User: What surface of Lipocalin 2 does this 80-residue minibinder cover?

Target: MPRGLLWLGFSLLGALQIQAQDATPNLIPAPSLLRVPLQPNFQDDQFQGKWYVVGLAGNAFSKEEQGKFKMYSTTYELKEDHSYNVTSILLKNQNCDYFIRTFVPSSQPGEFNLGNIKGYPNLKSYTVRVVTTNYNEFAVVFFKAVSQNQENFKITLYGRTKELTPELKEDFIRFTKSLGLTDDHILFPVPIDKCIDG

Starting binder: MKSIFEAMGEAALEAKKRGVKSYQEFLEFLRRKIEENGGDEELENVLWAALIFPDLFSYIWGALDDEDAEEFLERLRRPR

In silico complex, binder last:
């Protein structure tokens, strides 16, 4: 019968079988959207253009990788229907790689869903929320993906330039920690010129 | 169940062996593989994680070229 099933077993018993999945405690839980602020009076035309990804935080990241993530850029282009064409350009070895997707406005200005989500049957939702921005210097954007068996979230610190003030970076860190992340889940990509200056 | 890092690393290595060169081709590779398998929960998780984390894809893809692949994958297998 069960080694530790009685004592440690209550915490390890059937919950242990589910604990590998229930205790995906290797991942900090995604926060409720109720805890994620939204930029008041979001101006979708002013948010357009290129943003550099100056900071990254999320439950899939590890500080162990600090210094290994190269900065990439993401460009938002507003369509007539007020969705965005969103293009990220990343240095992949010696070449530029492009990731293109659509963000479709959802329940309130500054909040979006991934377009064509039905092409991903295991994905229940993919939410983007512009938390705060002054449009011409920085933005903080929250991303959450919910599937049948896991939730992942990411926060990006966008800059119109590749460097932001220490104060803005500290505010970003403080915000990410308010959502349950630790220093171990926060990275600052290394600035580069190739691919992203175009 | 594998971490997202480990699962993406394994999928990326397989994709590289099949001649996949771009992020969009990687997403297509994943979709085809899932369909071939009649569904594949791990690869489905990699697919949508790649949508949130193009940064992870870029990092992993580069590391597989720059490092010994098995050593890199082993590093990804470490618990957090």
């Amino acid at each position: 019968m069960p080694r530790g099933l009685l004592w440690l077993g209550f915490s390890l018993l059937g919950a242990l079988q589910i604990q590998a999945q229930d205790a995906t405690p290797n991942l900090i839980p995604a926060p409720s959207l109720l805890r994620v602020p939204l930029q008041p009076n979001f101006q979708d035309d002013q948010f357009q253009g290129k943003w550099y990804v100056v900071g990254l935080a999320g439950n899939a990241f590890s500080k162990e990788e600090q210094g290994k993530f190269k900065m990439y850029s993401t460009t938002y282009e507003l369509k007539e229907d007020h969705s965005y064409n969103v293009t990220s350009i990343l240095l992949k070895n010696q070449n530029c790689d492009y990731f293109i997707r659509t963000f479709v406005p959802s329940s309130q200005p500054g909040e979006f869903n991934l377009g064509n989500i039905k092409g991903y049957p295991n994905l229940k939702s993919y939410t983007v929320r512009v938390v705060t921005t002054n449009y011409n210097e920085f933005a903080v954007v929250f991303f959450k993906a919910v599937s049948q068996n896991q939730e992942n979230f990411k926060i990006t610190l966008y800059g119109r330039t590749k460097e932001l003030t220490p104060e803005l970076k500290e505010d970003f860190i403080r915000f990410t920690k308010s959502l349950g992340l630790t220093d171990d889940h926060i990275l600052f990509p290394v600035p580069i010129d190739k691919c992203i200056d175009g | 169940m594998k971490s997202i890092f480990e699962a993406m690393g394994e999928a990326a290595l397989e994709a590289k062996k099949r001649g996949v060169k771009s992020y969009q081709e990687f997403l297509e590779f994943l979709r085809r593989k899932i369909e071939e398998n009649g569904g594949d929960e791990e690869l489905e998780n990699v697919l949508w994680a790649a949508l949130i984390f193009p940064d992870l894809f870029s990092y992993i893809w580069g590391a597989l070229d720059d490092e010994d692949a098995e050593e890199f994958l082993e590093r990804l297998r470490r618990p957090r």

Advisor: Its helices lie against target strands carrying Phe99, Tyr126 and Lys154, and loops carrying Phe61, Phe69 and Tyr120. All structures and binding changes here are computed predictions, not laboratory measurements. Each step is compared with the template, the best design so far.

User: The first step is N45G+F53N. Binder Asn45 hydrogen-bonds to target Asn122 and touches Gln150; binder Phe53 lies against target Ala60, Phe61, Asn152 and Lys154. What happens?

Advisor: Predicted affinity decreases. Neither replacement holds a steady contact, and the binder shifts. Losing the ring or putting glycine in a helix could be responsible.

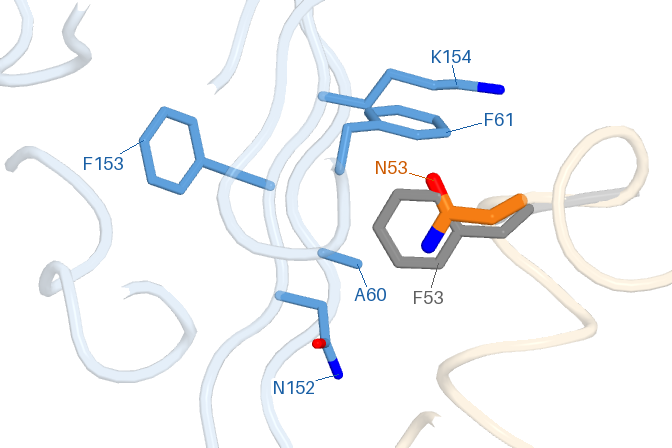
F53N beside target Ala60, Phe61 and Lys154, with the old side chain gray, the new orange and target residues blue. In every panel, a dashed line is a polar contact in that particular model; the discussion ignores those that don't recur across predictions.

User: And Q24W+I52W? Binder Gln24 grazes target Tyr98, Phe99 and Ile100. Binder Ile52 contacts target Tyr126, Ala145 and Lys154, with a backbone hydrogen bond to that lysine.

Advisor: The calculation strongly disfavors the pair and finds no reliable placement. Tryptophan may be too bulky at 52, though neither mutation is tested alone.

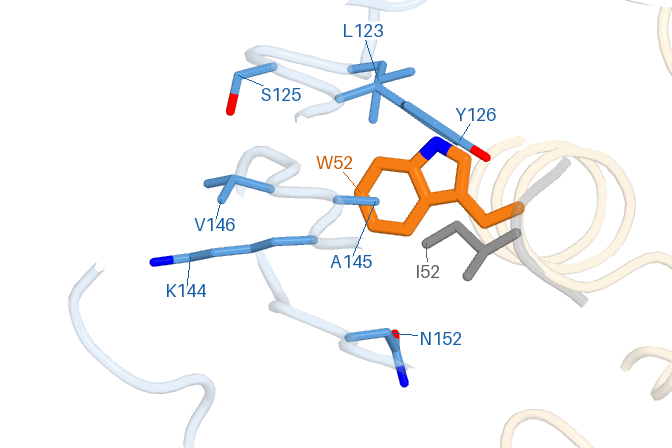
I52W laid onto the template's pose, near target Tyr126, Ala145 and Asn152.

User: What about Y59K, in helix 4? The tyrosine rests on target Glu65, Lys68 and Phe69.

Advisor: It ranks far lower. Lysine still reaches target Glu65 and Phe69, but not Lys68. A ring probably covers this patch better, without adding positive charge beside Lys68.

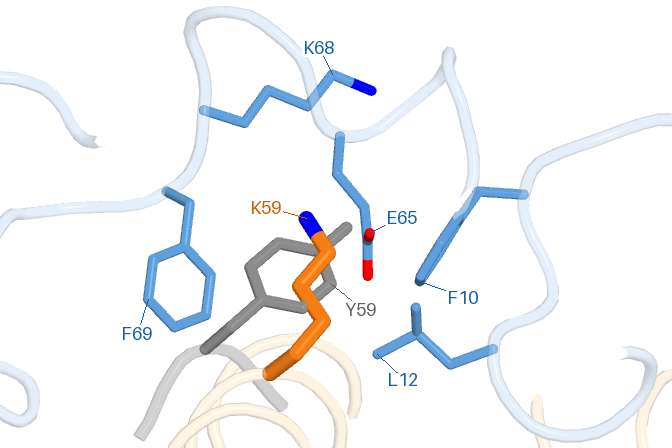
Y59K with target Glu65, Lys68 and Phe69.

User: L27I changes a helix 2 leucine that only brushes target Phe99. Does it matter?

Advisor: It is expected to hurt. Isoleucine makes no lasting contact, and binder Ser58 loses its hydrogen bond to target Leu91's backbone. Branching nearer the backbone may disturb helix packing.

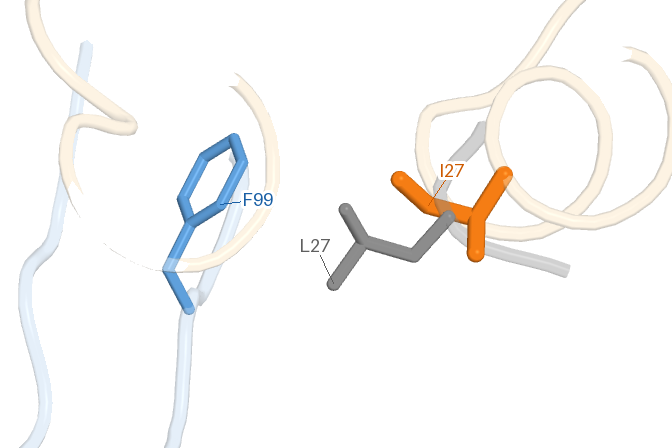
L27I beside target Phe99.

User: How about I52D+R80T? Binder Ile52 sits against target Tyr126, Ala145 and Lys154, and the binder's terminal Arg80 touches target Ser62.

Advisor: This ranks lower. The binder docks differently, its Asp52 hydrogen-bonding to target Tyr72 and forming a salt bridge with Lys154. Those bonds may not repay the lost nonpolar packing, and binder Thr80 has no steady partner.

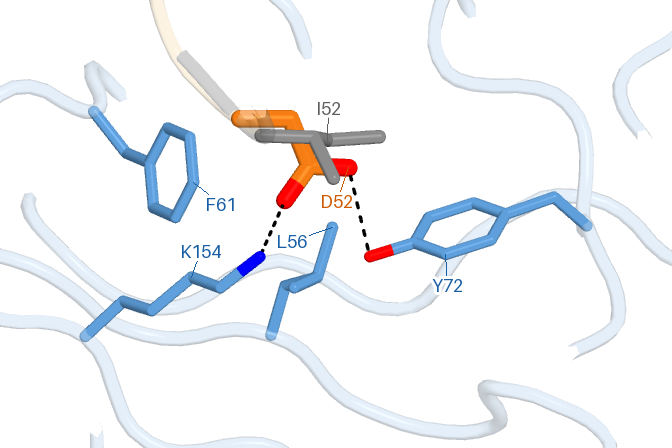
I52D near target Tyr72 and Lys154, with the old binder laid onto the new pose.

User: And L51S? This helix 3 leucine meets target Phe99 and Tyr120, and its backbone hydrogen-bonds to Tyr126.

Advisor: The mutation is disfavored. Serine keeps none of those contacts and the binder shifts, suggesting that this aromatic patch needs a larger, hydrophobic partner.

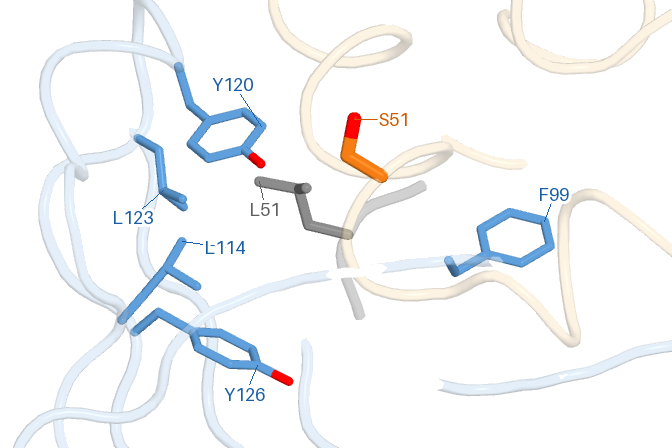
L51S with target Phe99, Tyr120 and Tyr126.

User: W48I+L51E changes that leucine along with binder Trp48, which spans target Leu123, Ala145, Ser147, Gln150 and Asn152. What follows?

Advisor: Predicted affinity decreases sharply, and no trustworthy pose emerges. Shrinking one hydrophobic side chain while charging another plausibly dismantles the interface core.

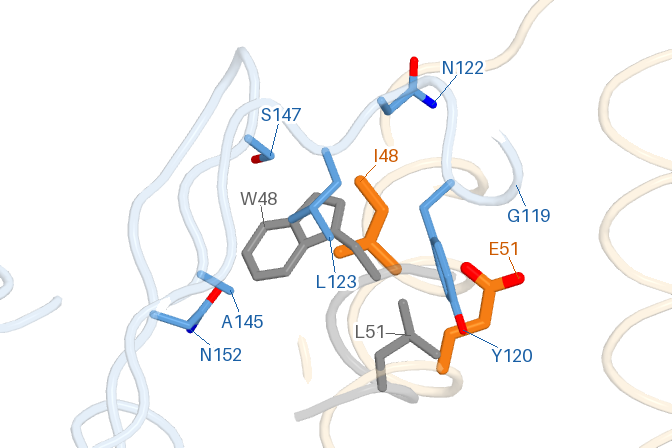
W48I+L51E near target Tyr120, Leu123 and Ala145.

User: What of K21G+Y59L? The backbone of binder Lys21, in a loop, hydrogen-bonds to target Lys92; binder Tyr59 covers target Glu65, Lys68 and Phe69.

Advisor: The pair is expected to hurt. Glycine loses that bond, leucine misses target Lys68, and the pose moves. This fits a preference for tyrosine at 59, although glycine may contribute.

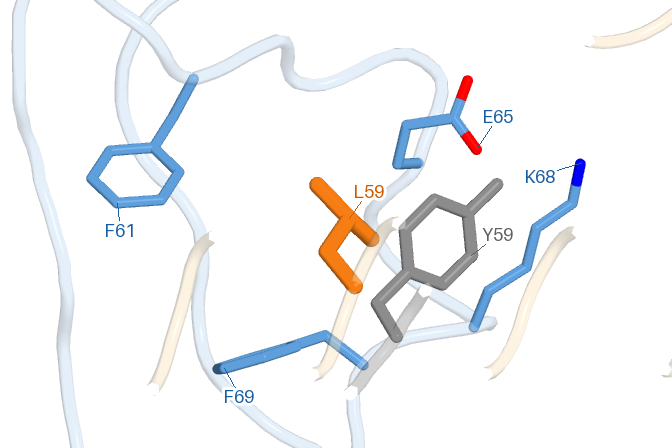
Y59L with target Glu65, Lys68 and Phe69.

User: And D55L, in helix 4? The aspartate touches target Leu56, Phe61 and Phe69, hydrogen-bonds to Tyr72 and forms a salt bridge with Lys154.

Advisor: Predicted affinity increases, and this becomes the template. Leucine gives up both polar bonds and rests against target Phe69 and Tyr72. In these largely nonpolar surroundings, it may avoid a cost of burying charge.

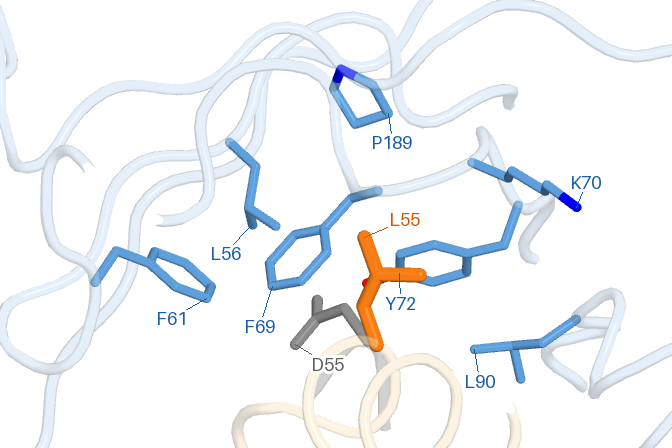
D55L among target Leu56, Phe69 and Tyr72.

User: What about R31L+E44F? Binder Arg31 hydrogen-bonds to target Gly119's backbone and leans on Tyr120; binder Glu44 hydrogen-bonds to target Asn122.

Advisor: It ranks far below the template. Both replacements touch target Pro121, and phenylalanine also meets Asn122, but both hydrogen bonds vanish. Losing arginine's hold on this loop may matter, though the effects aren't separated.

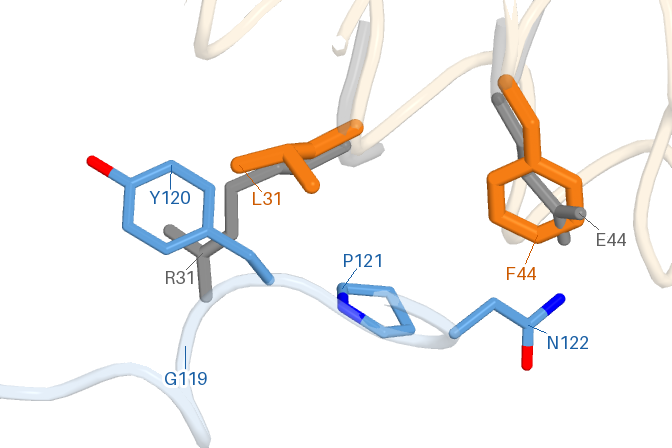
R31L+E44F beside target Gly119, Tyr120, Pro121 and Asn122.

User: And Y23N+E44L? Binder Tyr23 contacts target Phe99 and bonds through its backbone to Asp97, while binder Glu44 pairs with target Asn122.

Advisor: Predicted affinity is essentially unchanged, so the template stays. Asparagine keeps both contacts and adds a hydrogen bond to target Asp97; leucine touches target Pro121 and Asn122. Neither original side chain seems essential.

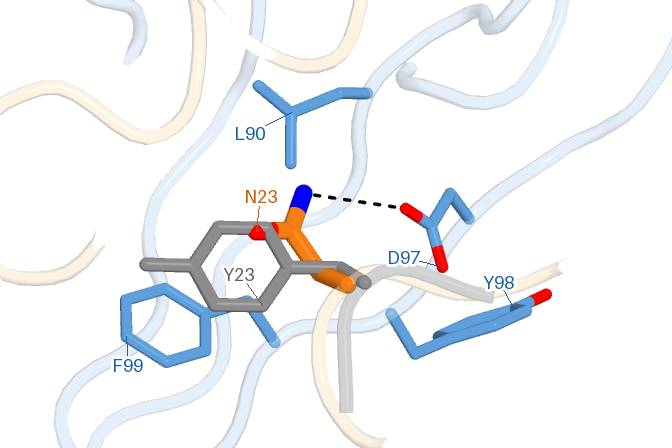
Y23N with target Asp97 and Phe99.

User: Y23F+L47E changes the same tyrosine plus binder Leu47, which lies against target Tyr120. How does it fare?

Advisor: It is heavily disfavored, with no dependable pose. Since position 23 tolerates asparagine in the previous pair, the likelier cause is glutamate's charge against target Tyr120.

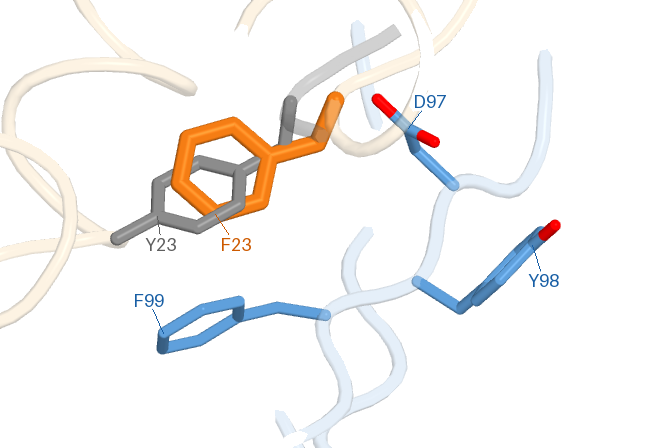
Y23F near target Asp97, Tyr98 and Phe99.

User: What about I4V, in helix 1? This isoleucine has no stable target contact in the template.

Advisor: It ranks about level and isn't kept. Valine also lacks a steady partner, so trimming it probably matters little.

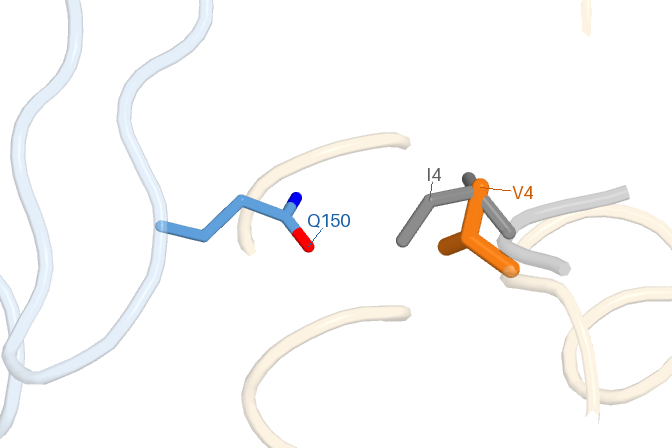
I4V near target Gln150.

User: And F5K+P79E? Binder Phe5 now touches target Glu65, while Pro79, in the binder's tail, has no consistent partner.

Advisor: The calculation favors the pair, which joins D55L in the template. Lysine hydrogen-bonds to target Ser62 and forms a salt bridge with Glu65, as binder Arg80 loses those same bonds. The new glutamate sits near the like charges of target Glu64 and Glu65, so the contacts don't clearly explain the gain.

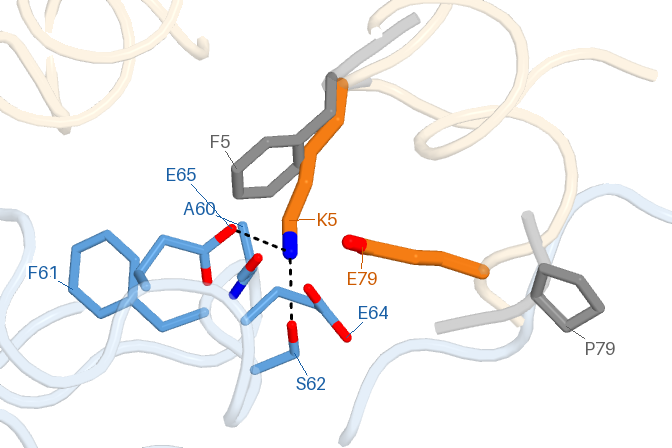
F5K+P79E with target Ser62, Glu64 and Glu65.

User: What about L51F+L55D? Binder Leu51 meets target Phe99 and Tyr120; binder Leu55 now touches target Leu56, Phe69, Tyr72, Leu90 and Pro189.

Advisor: This ranks higher and becomes the template. Phenylalanine keeps both aromatic partners, adding target Leu114 and a backbone hydrogen bond to Tyr126. Aspartate regains its bonds to target Tyr72 and Lys154. Since leucine outranks aspartate at 55 earlier, fuller packing at 51 may drive the gain, but the surroundings have changed and neither mutation is isolated.

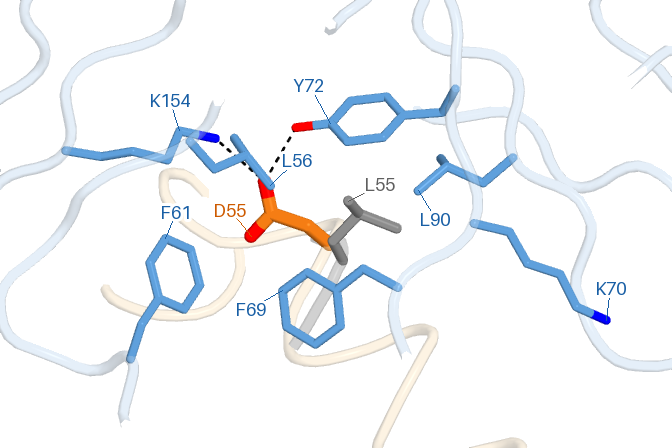
L55D among target Phe69, Tyr72 and Lys154.

User: Which design ranks highest overall?

Advisor: The current template, with predicted affinity far above the start. It carries F5K+L51F+P79E, position 55 having returned to aspartate.

Its sequence: MKSIKEAMGEAALEAKKRGVKSYQEFLEFLRRKIEENGGDEELENVLWAAFIFPDLFSYIWGALDDEDAEEFLERLRRER

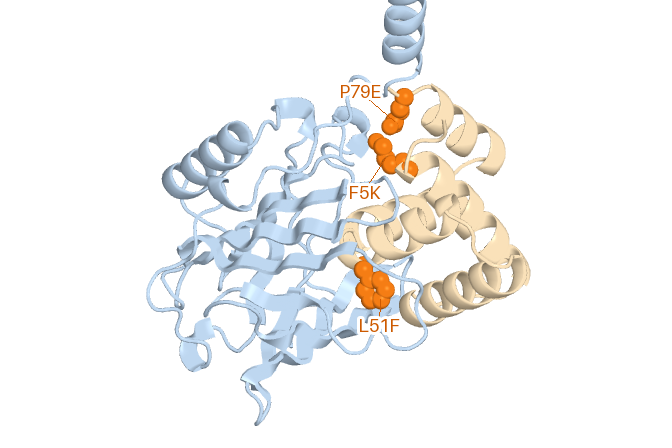
The whole complex, with the target pale blue, the binder pale orange and side chains differing from the start as orange spheres.

User: What does this target want from a binder?

Advisor: The predictions favor a hydrophobic core: binder Leu47, Trp48 and Phe51 around target Tyr120, with binder Ile52 and Phe53 beside target Asn152 and Lys154. Much of that evidence comes from paired mutations. Single mutations support keeping binder Leu27 near target Phe99 and binder Tyr59 over target Lys68 and Phe69. Binder position 55 accepts leucine for packing or aspartate with polar partners, and lysine at 5 is favored together with glutamate at 79.

The calculations disfavor variants with acids at binder positions 47, 51 or 52, smaller side chains in the core, tryptophans at both 24 and 52, or hydrophobic replacements at both 31 and 44.